The target is a class I adenylate-forming enzyme family protein from Pseudomonadota, possibly just one domain of it. The site combines a short strand and neighboring loops with a helix near the C-terminus, and the binder is an antibody Fv.

Target sequence: MDANGLLHLRDRTSDMIISGGYNVYPREVEDALITHPAVLEVAVVGLPDDKWVEAVTAVVVLRAGQAATDVELIAHVAAGIASYKKPHRIVFAEAIPKTAVGKLDRKRLKAQLLV

Starting Fv: VH: EVQLQQSGAELVKPGASVKLSCTASGFGVPLLSIHWVKQRPEQGLEWIGRILLSDGDTKYDPKFQGKATITADTSSNTAYLQLSSLTSEDTAVYYCARDRNLQYWGQGTTLTVSS VL: DIVLTQSQKFMSTSVGDRVSVTCKASQNIDRALAWYQQKPGQSPKALIYSASRRASGVPDRFTGSGSGTDFTLTISNVQSEDLAEYFCQQYDSDPYTFGGGTKLEIK

This is the structural model for those sequences.
């Protein structure tokens, strides 16, 4: 139960990740990651996982000339919000797929990662 | 573990075309960029261009526009470098490499243009 | 095009020494610089990215430093297997460009 229990109940979407018995919203994790100075773009998806039901996976595009390790980015999220919301892994990408209107396409991204 | 496997050596005549291949395997492959680099002994290393495996988007060094065409087959995670109107200046080793910081390199393909 | 200048084409050193390879960019490239090692007959191998970050599996004796226009690859405690040519490369702007290389010989 978070301080926003009402918001949680009203704002459930198909994008919500159930990981280790917790509800994790991709946008909250994305908002935490985008505050890192090396991060240009990020999209968070849940991937099937035997241990967690869904593993929180962040796909990150870094700014040119900047660097960050997966460990650094995971720690950045854990320090900023809550430890159970941290990504289980980071996948670095050169681009994240977009919809026809230019928004991040989490469904397409998830499908590409499941192959 | 990421691997880049390039096609074998080529011996071709001036004026012909050739298509070199680079197949990527390992984690994260659908989100990679594949870059092509030319190496001649006294001319050093030259970046030709790159392709995103996710959607086939390309960029080229202007010096190679009209000479080089980079394509991909996303179902096989293979990038191709086609070189047209071959001359002795095209005799070189051609490498593929992944990501903008060129972290992983293929073994190279030797192209010899000779009558 | 961004020109990368490696002013020393050849360097000679001894096992156990410390050697520095320099790379100067014709304009500010921030930290978008990588270093590669190429041994005779082999593909280049990544050593350093983002000016100072070691690639996976690269020994601690290889360190990168600098930002902006002036960059250095330092090899501490040089080993016989470090016999190679070393290249810098910028990925700040298209087209990506490489330095001319520095060949390291080990006595």
């Amino acid at each position: 139960m978070d301080a926003n229990g009402l918001l949680h109940l009203r704002d459930r979407t198909s994008d919500m990740i159930i990981s280790g018995g917790y509800n994790v919203y991709p946008r909250e994790v994305e908002d935490a990651l985008i505050t890192h100075p090396a991060v240009l773009e990020v999209a968070v998806v849940g991937l099937p996982d035997d241990k967690w039901v869904e593993a929180v996976t962040a796909v990150v595009v870094l700014r040119a000339g900047q660097a960050a390790t997966d460990v650094e980015l995971i720690a950045h999220v854990a320090a900023g919000i809550a430890s159970y919301k941290k990504p289980h892994r980071i996948v670095f990408a050169e681009a994240i797929p977009k919809t026809a209107v230019g928004k991040l396409d989490r469904k397409r991204l998830k499908a590409q990662l499941l192959v | 573990e990421v691997q880049l496997q390039q096609s074998g050596a080529e011996l071709v005549k001036p004026g012909a075309s050739v298509k070199l291949s680079c197949t990527a395997s390992g984690f994260g492959v659908p989100l990679l960029s594949i870059h092509w680099v030319k190496q001649r002994p006294e001319q050093g290393l030259e970046w030709i261009g790159r392709i995103l495996l996710s959607d086939g988007d390309t960029k080229y060094d202007p010096k190679f526009q009209g000479k080089a065409t980079i394509t991909a087959d996303t179902s096989s995670n293979t990038a191709y470098l086609q070189l047209s109107s071959l001359t002795s200046e095209d005799t070189a080793v051609y490498y593929c490499a992944r990501d903008r910081n060129l972290q992983y390199w293929g073994q190279g393909t030797t192209l010899t243009v000779s009558s | 095009d961004i020109v990368l200048t490696q002013s020393q084409k050849f360097m000679s050193t001894s096992v156990g020494d410390r050697v520095s390879v320099t790379c100067k960019a014709s304009q500010n490239i921030d930290r978008a610089l990588a270093w590669y090692q190429q041994k005779p007959g082999q593909s280049p191998k990544a050593l350093i990215y983002s000016a100072s970050r070691r690639a996976s599996g690269v020994p601690d004796r290889f360190t990168g430093s600098g930002s902006g226009t002036d960059f250095t690859l330092t090899i501490s405690n040089v080993q016989s297997e470090d016999l190679a040519e070393y290249f810098c490369q910028q990925y700040d702007s298209d087209p990506y460009t490489f330095g001319g290389g520095t060949k390291l010989e080990i006595k």

Numbering runs sequentially along each chain, without an antibody numbering scheme. Nothing here was measured: both structures and outcomes come from structure prediction.

At the start, heavy Leu31 in CDR-H1 nestles against target Val59, Ala93, Leu109 and Leu113 and makes a backbone hydrogen bond with target Glu94. Light CDR-L2 meets the target around Gln66 and Glu72. This Fv is the current lead until something beats it.

The first swap, heavy F27M, is predicted to be harmful. Phe27 rests against target Arg89 and Val91, whereas with methionine the model cannot place the antibody reliably. A flexible chain may be a poor substitute for that flat, rigid ring.

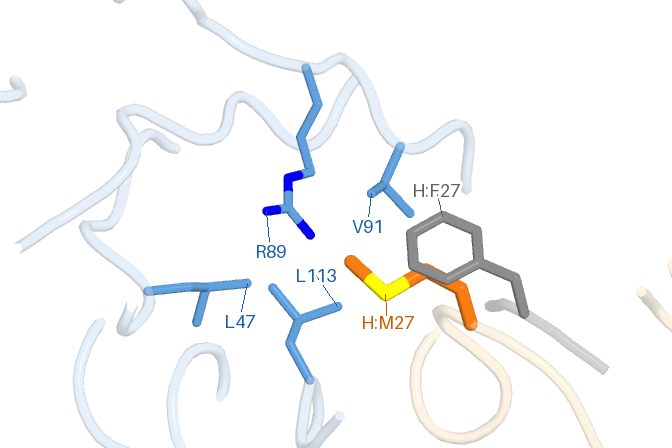
Heavy F27M near target Arg89 and Val91, with the old side chain gray, the new one orange and target residues blue. In every panel, a dashed line is a polar contact in that particular model; the discussion ignores those that don't recur across predictions.

Heavy D99G is predicted to be harmless, with no real gain. Asp99 in CDR-H3 lies against target Glu94, acid beside acid. Glycine removes that repulsion but also most of the contact, and the effects may cancel. The lead keeps aspartate.

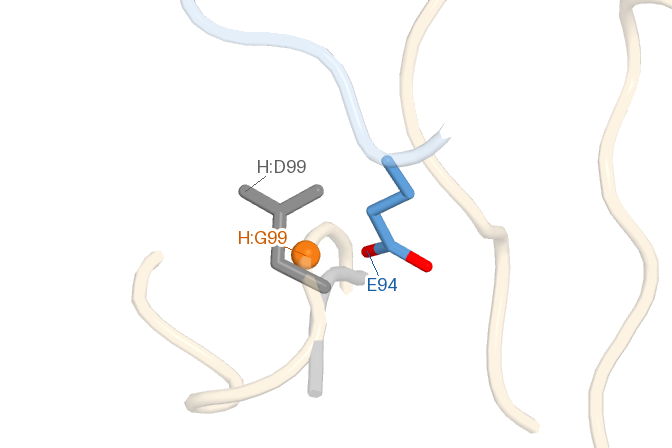
Heavy D99G beside target Glu94.

Light A32H is disfavored by the calculation. Ala32 only grazes target Gly65, and histidine leaves no dependable binding arrangement. Perhaps there is too little room for a ring beside this loop.

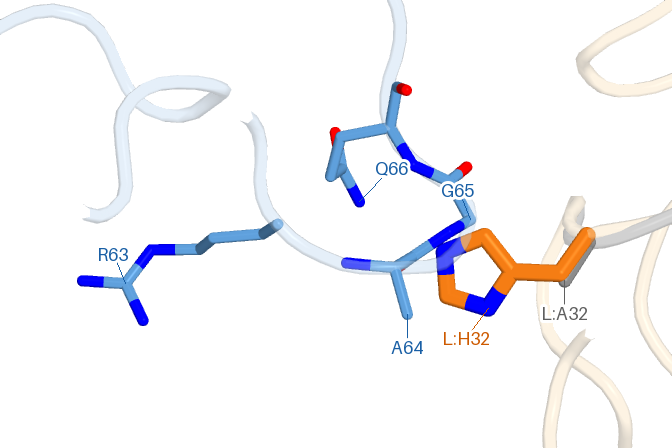
Light A32H, overlaid on the earlier pose, near target Ala64 and Gly65.

With heavy R100F, the antibody is less likely to bind, by the model. Arg100 forms a salt bridge with target Glu94 and a hydrogen bond to the backbone of target Leu62. Phenylalanine can supply neither, which probably explains why the docking becomes uncertain.

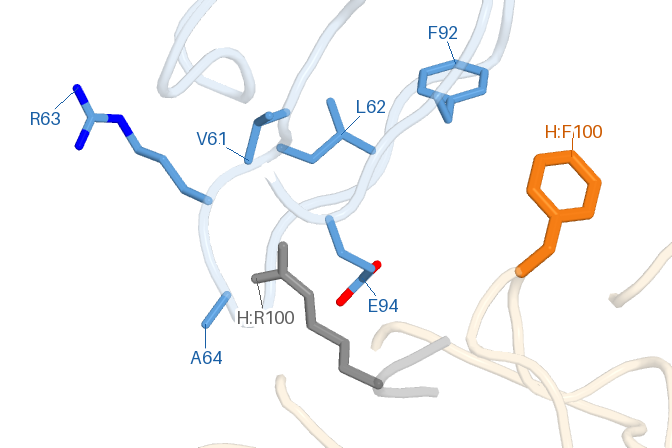
Heavy R100F, overlaid on the earlier pose, near target Leu62 and Glu94.

Light R31K is predicted to be damaging. Arg31 merely brushes target Gly65 and lysine preserves its charge, yet the model no longer settles on a complex. The contacts don't explain this.

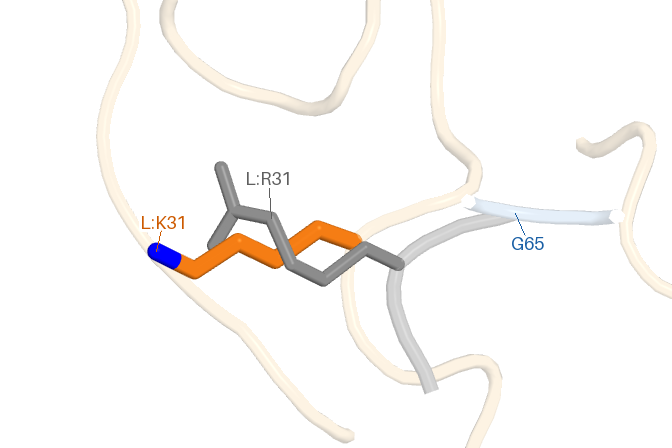
Light R31K beside target Gly65.

Heavy L32Y is strongly favored by the calculation and becomes the current lead. Tyrosine, like leucine, hardly reaches target Glu94, so the benefit seems indirect. In CDR-H2, heavy Leu52 now meets target Ala95 and heavy Ser54 meets target Pro97, while light Asp30 hydrogen-bonds to target Gln66. Heavy Phe27 leaves target Arg89 and Val91, and light Arg53 loses its salt bridge to target Glu72. The larger ring may change how CDR-H1 seats the antibody.

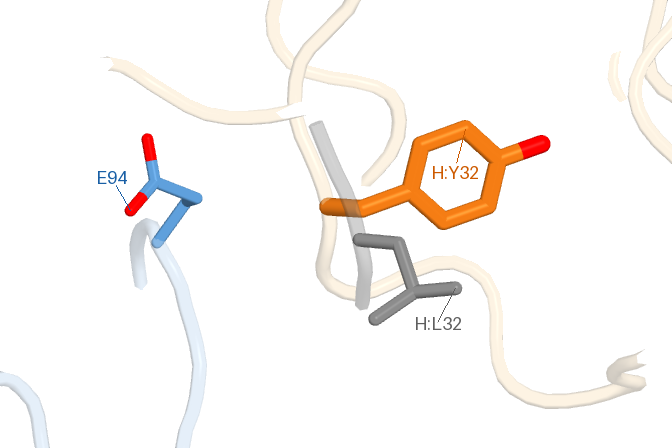
Heavy L32Y beside target Glu94.

Combining heavy P30L, heavy D99A and light D94Y is predicted to be harmful. The antibody shifts, and Leu30 touches target Arg108 as well as Gln112, which proline already reached, adding a backbone hydrogen bond to the latter. Ala99 lies against target Glu94 without a competing charge, and light position 94 makes no lasting contact either way. Heavy Ser54 loses target Pro97 and Arg108, and heavy Leu31 trades target Ala93 for Ala95 and Pro97. No single swap can be blamed.

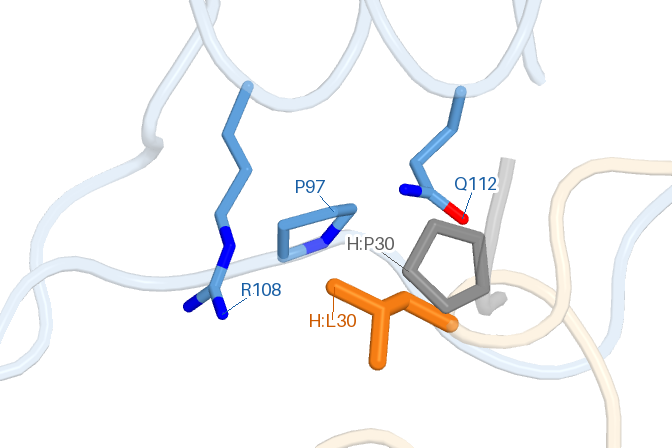
Heavy P30L near target Arg108 and Gln112, with the old binder overlaid on the new pose.

The next design combines heavy P30L, D99A and Q103D, and is predicted to be advantageous. All three carry forward. Again the antibody shifts and Leu30 lies against target Arg108 and Gln112, while Ala99 only skims target Glu94. The backbones of heavy Gly28, Val29 and Leu30 all hydrogen-bond to target Gln112, and heavy Leu31 gains a backbone bond to target Ala95. Unlike proline, leucine has a backbone NH and more freedom to turn, which may suit this network.

Heavy position 103 has no steady target contact before or after. Since the previous design shares the other two swaps, the difference lies in adding heavy Q103D, omitting light D94Y, or both.

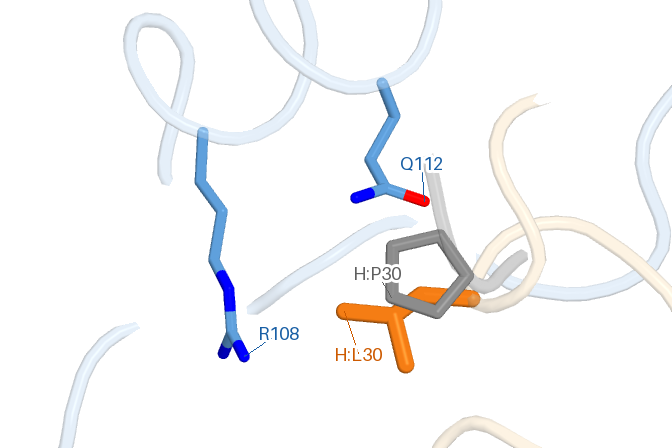
Heavy P30L against target Arg108 and Gln112, with the old binder overlaid on the new pose.

Heavy F27I is predicted to be very damaging. In the current lead, Phe27 only brushes target Gln112 and Val115. Isoleucine makes fuller contact, with target Leu113 and Val115, but heavy Leu31 loses its packing on target Gln112 and heavy Leu52 comes off target Glu94 and Ala95. Given the methionine result too, the ring may matter for supporting the loop's shape.

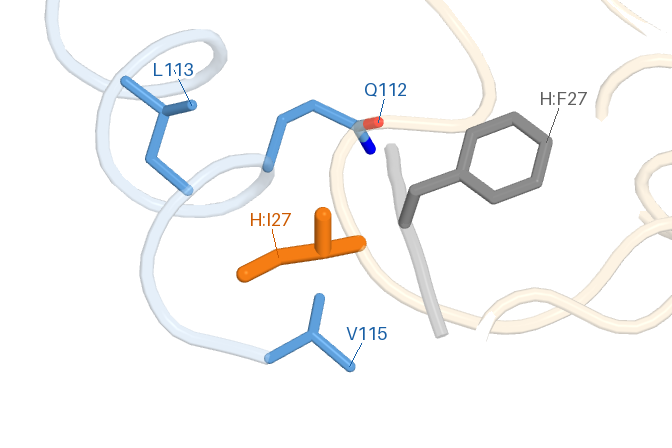
Heavy F27I near target Gln112, Leu113 and Val115.

The model rates heavy L52K as tolerated but no better, so leucine stays. Leu52 covers target Glu94 and Ala95, while lysine scarcely reaches Glu94 and forms no salt bridge. Heavy Tyr32 also loses the hydrogen bond it now makes to the backbone of target Phe92. Why these losses cost so little is unclear.

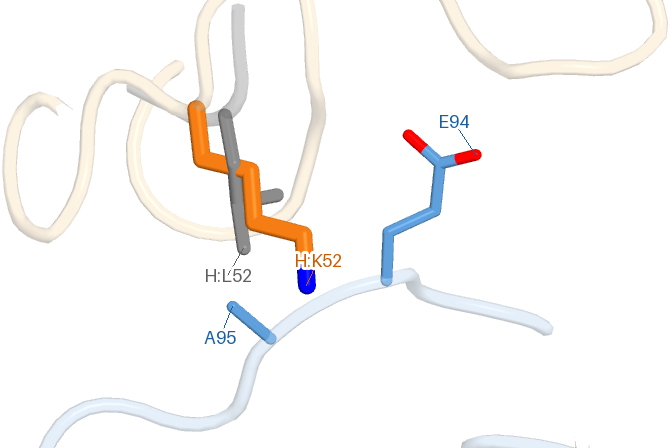
Heavy L52K beside target Glu94 and Ala95.

Together, heavy G26S, L31R and A99W make the antibody far less likely to bind, by the model. No trustworthy complex emerges. Gly26 and Ala99 had only glancing contacts, with target Val115 and Glu94 respectively, but Leu31 sat among target Pro97, Gln112 and Leu113. A charge in that largely nonpolar spot is a plausible culprit, though tryptophan's bulk or the lost glycine could also be responsible.

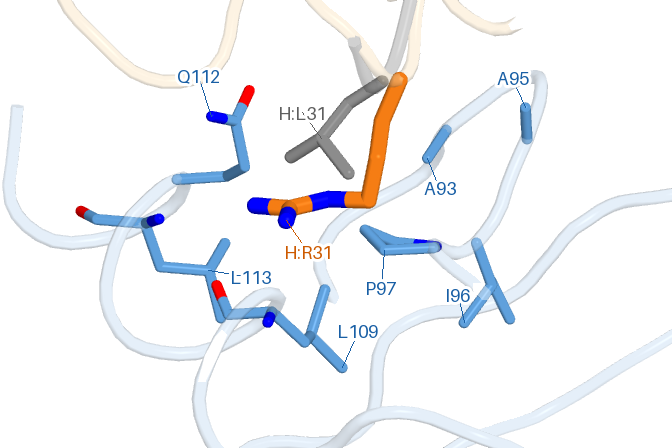
Heavy L31R, overlaid on the earlier pose, among target Ala95, Pro97, Gln112 and Leu113.

Heavy Y32N is strongly disfavored by the calculation. Tyr32 hydrogen-bonds to the backbone of target Phe92, while the shorter asparagine just grazes target Glu94. Heavy Gly28 also loses its bond to target Gln112. Since leucine was likewise inferior here, tyrosine's reach and aromatic bulk probably count for more than polarity alone.

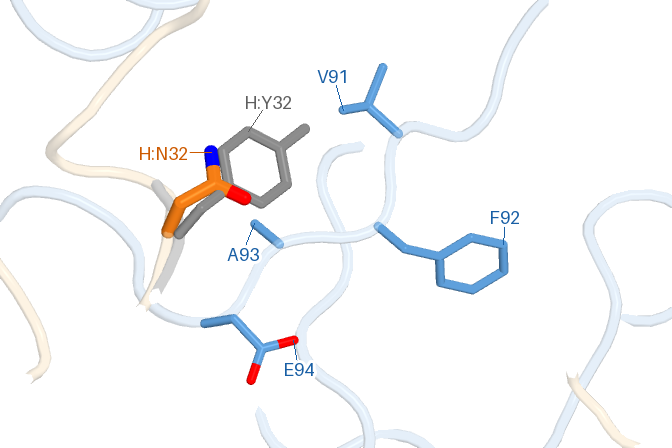
Heavy Y32N near target Phe92 and Glu94.

For heavy G28Q, the prediction is very harmful. Gly28 makes a backbone-to-backbone hydrogen bond with target Gln112, whereas glutamine leans on target Leu113 and the antibody moves. Heavy Val29 and Leu30 lose their bonds to Gln112, and heavy Leu31 loses its bond to target Ala95. New contacts elsewhere apparently cannot compensate.

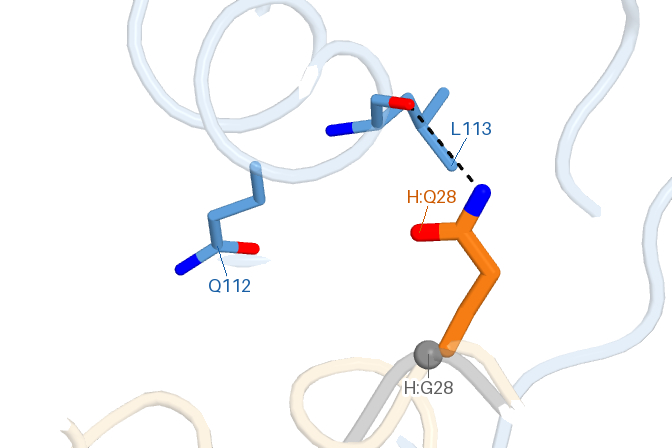
Heavy G28Q near target Gln112 and Leu113, with the old binder overlaid on the new pose.

Heavy G28I is also predicted to be very damaging. Isoleucine makes only faint contact with target Gln112 and Leu113, the antibody slides, and the same backbone bonds disappear. With polar and nonpolar replacements failing alike, the loop probably needs glycine's small size or unusual backbone angles.

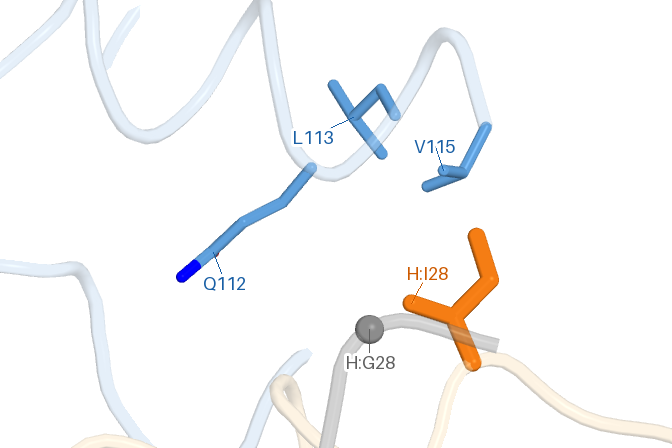
Heavy G28I near target Gln112, Leu113 and Val115.

Light D92L is predicted to be helpful and joins the current lead. Asp92 in CDR-L3 hardly reaches target Gly65, while leucine settles against target Ala64, whose methyl group is a natural partner for a nonpolar side chain. Heavy Tyr32 also picks up target Ala93, though heavy Leu52 slips off target Glu94.

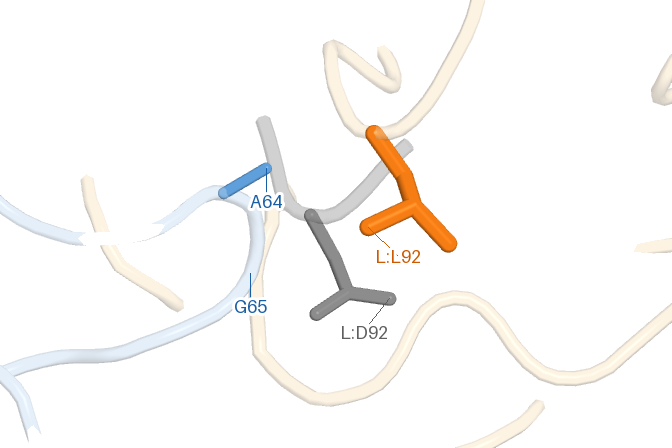
Light D92L beside target Ala64 and Gly65.

Heavy S33R comes out as neutral in the calculation and is not kept. Ser33 hydrogen-bonds to target Glu94 through both backbone and side chain. Arginine retains only the backbone bond and forms no salt bridge, suggesting that the backbone is the more important part.

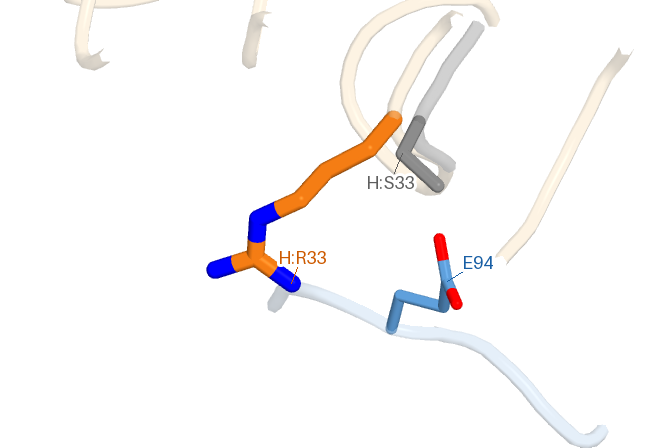
Heavy S33R beside target Glu94.

With heavy L31Y, light D30G and light L92F, the antibody is much less likely to bind, by the model. Its placement becomes unreliable. Heavy Leu31 had fitted against target Pro97 and Gln112, light Leu92 against target Ala64, and light Asp30 had just skimmed target Gly65. Either new ring might crowd its site, but the three effects cannot be separated.

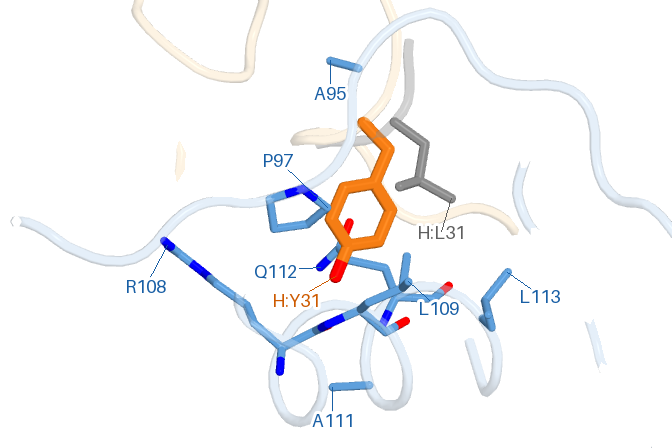
Heavy L31Y, overlaid on the earlier pose, among target Pro97, Leu109, Gln112 and Leu113.

The best design overall carries heavy P30L, L32Y, D99A and Q103D plus light D92L. Its modelled interface is confident, and it is predicted to be far more likely to bind than the starting Fv.

Final Fv: VH: EVQLQQSGAELVKPGASVKLSCTASGFGVLLYSIHWVKQRPEQGLEWIGRILLSDGDTKYDPKFQGKATITADTSSNTAYLQLSSLTSEDTAVYYCARARNLDYWGQGTTLTVSS VL: DIVLTQSQKFMSTSVGDRVSVTCKASQNIDRALAWYQQKPGQSPKALIYSASRRASGVPDRFTGSGSGTDFTLTISNVQSEDLAEYFCQQYLSDPYTFGGGTKLEIK

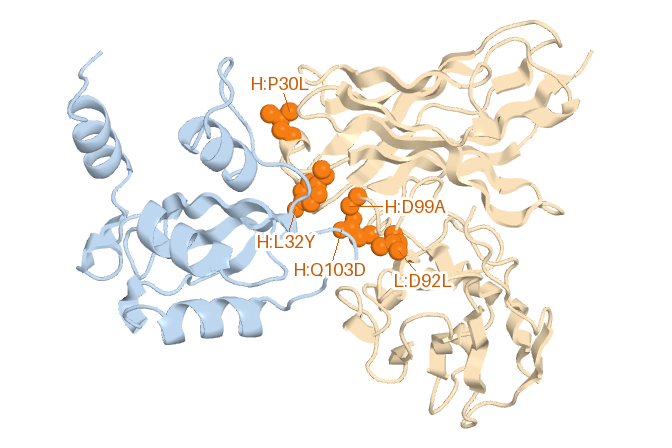
The final complex, with the target pale blue, the binder pale orange and side chains that differ from the start as orange spheres.

For this target, the predictions favor an interface carried by CDR-H1, with the backbone of heavy residues 28 to 30 bonding to target Gln112 and that of heavy 31 and 33 to the target's Glu94–Ala95 stretch. They favor heavy Phe27 and Gly28, probably for loop shape, and heavy Tyr32 reaching target Phe92 and Ala93. Leucines supply nonpolar contact: heavy 30 against target Arg108 and Gln112, heavy 31 against target Pro97, and light 92 against target Ala64. Heavy Arg100 is preferred to phenylalanine near target Glu94, although in the final model it bonds there through its backbone.

Heavy positions 33 and 52 accept a positive charge without predicted benefit. The calculations argue against a side chain at heavy 28, losing the rings at heavy 27 or 32, and histidine at light 32 or lysine at light 31. Larger residues at heavy 31 also look risky, though they were tried only alongside other swaps.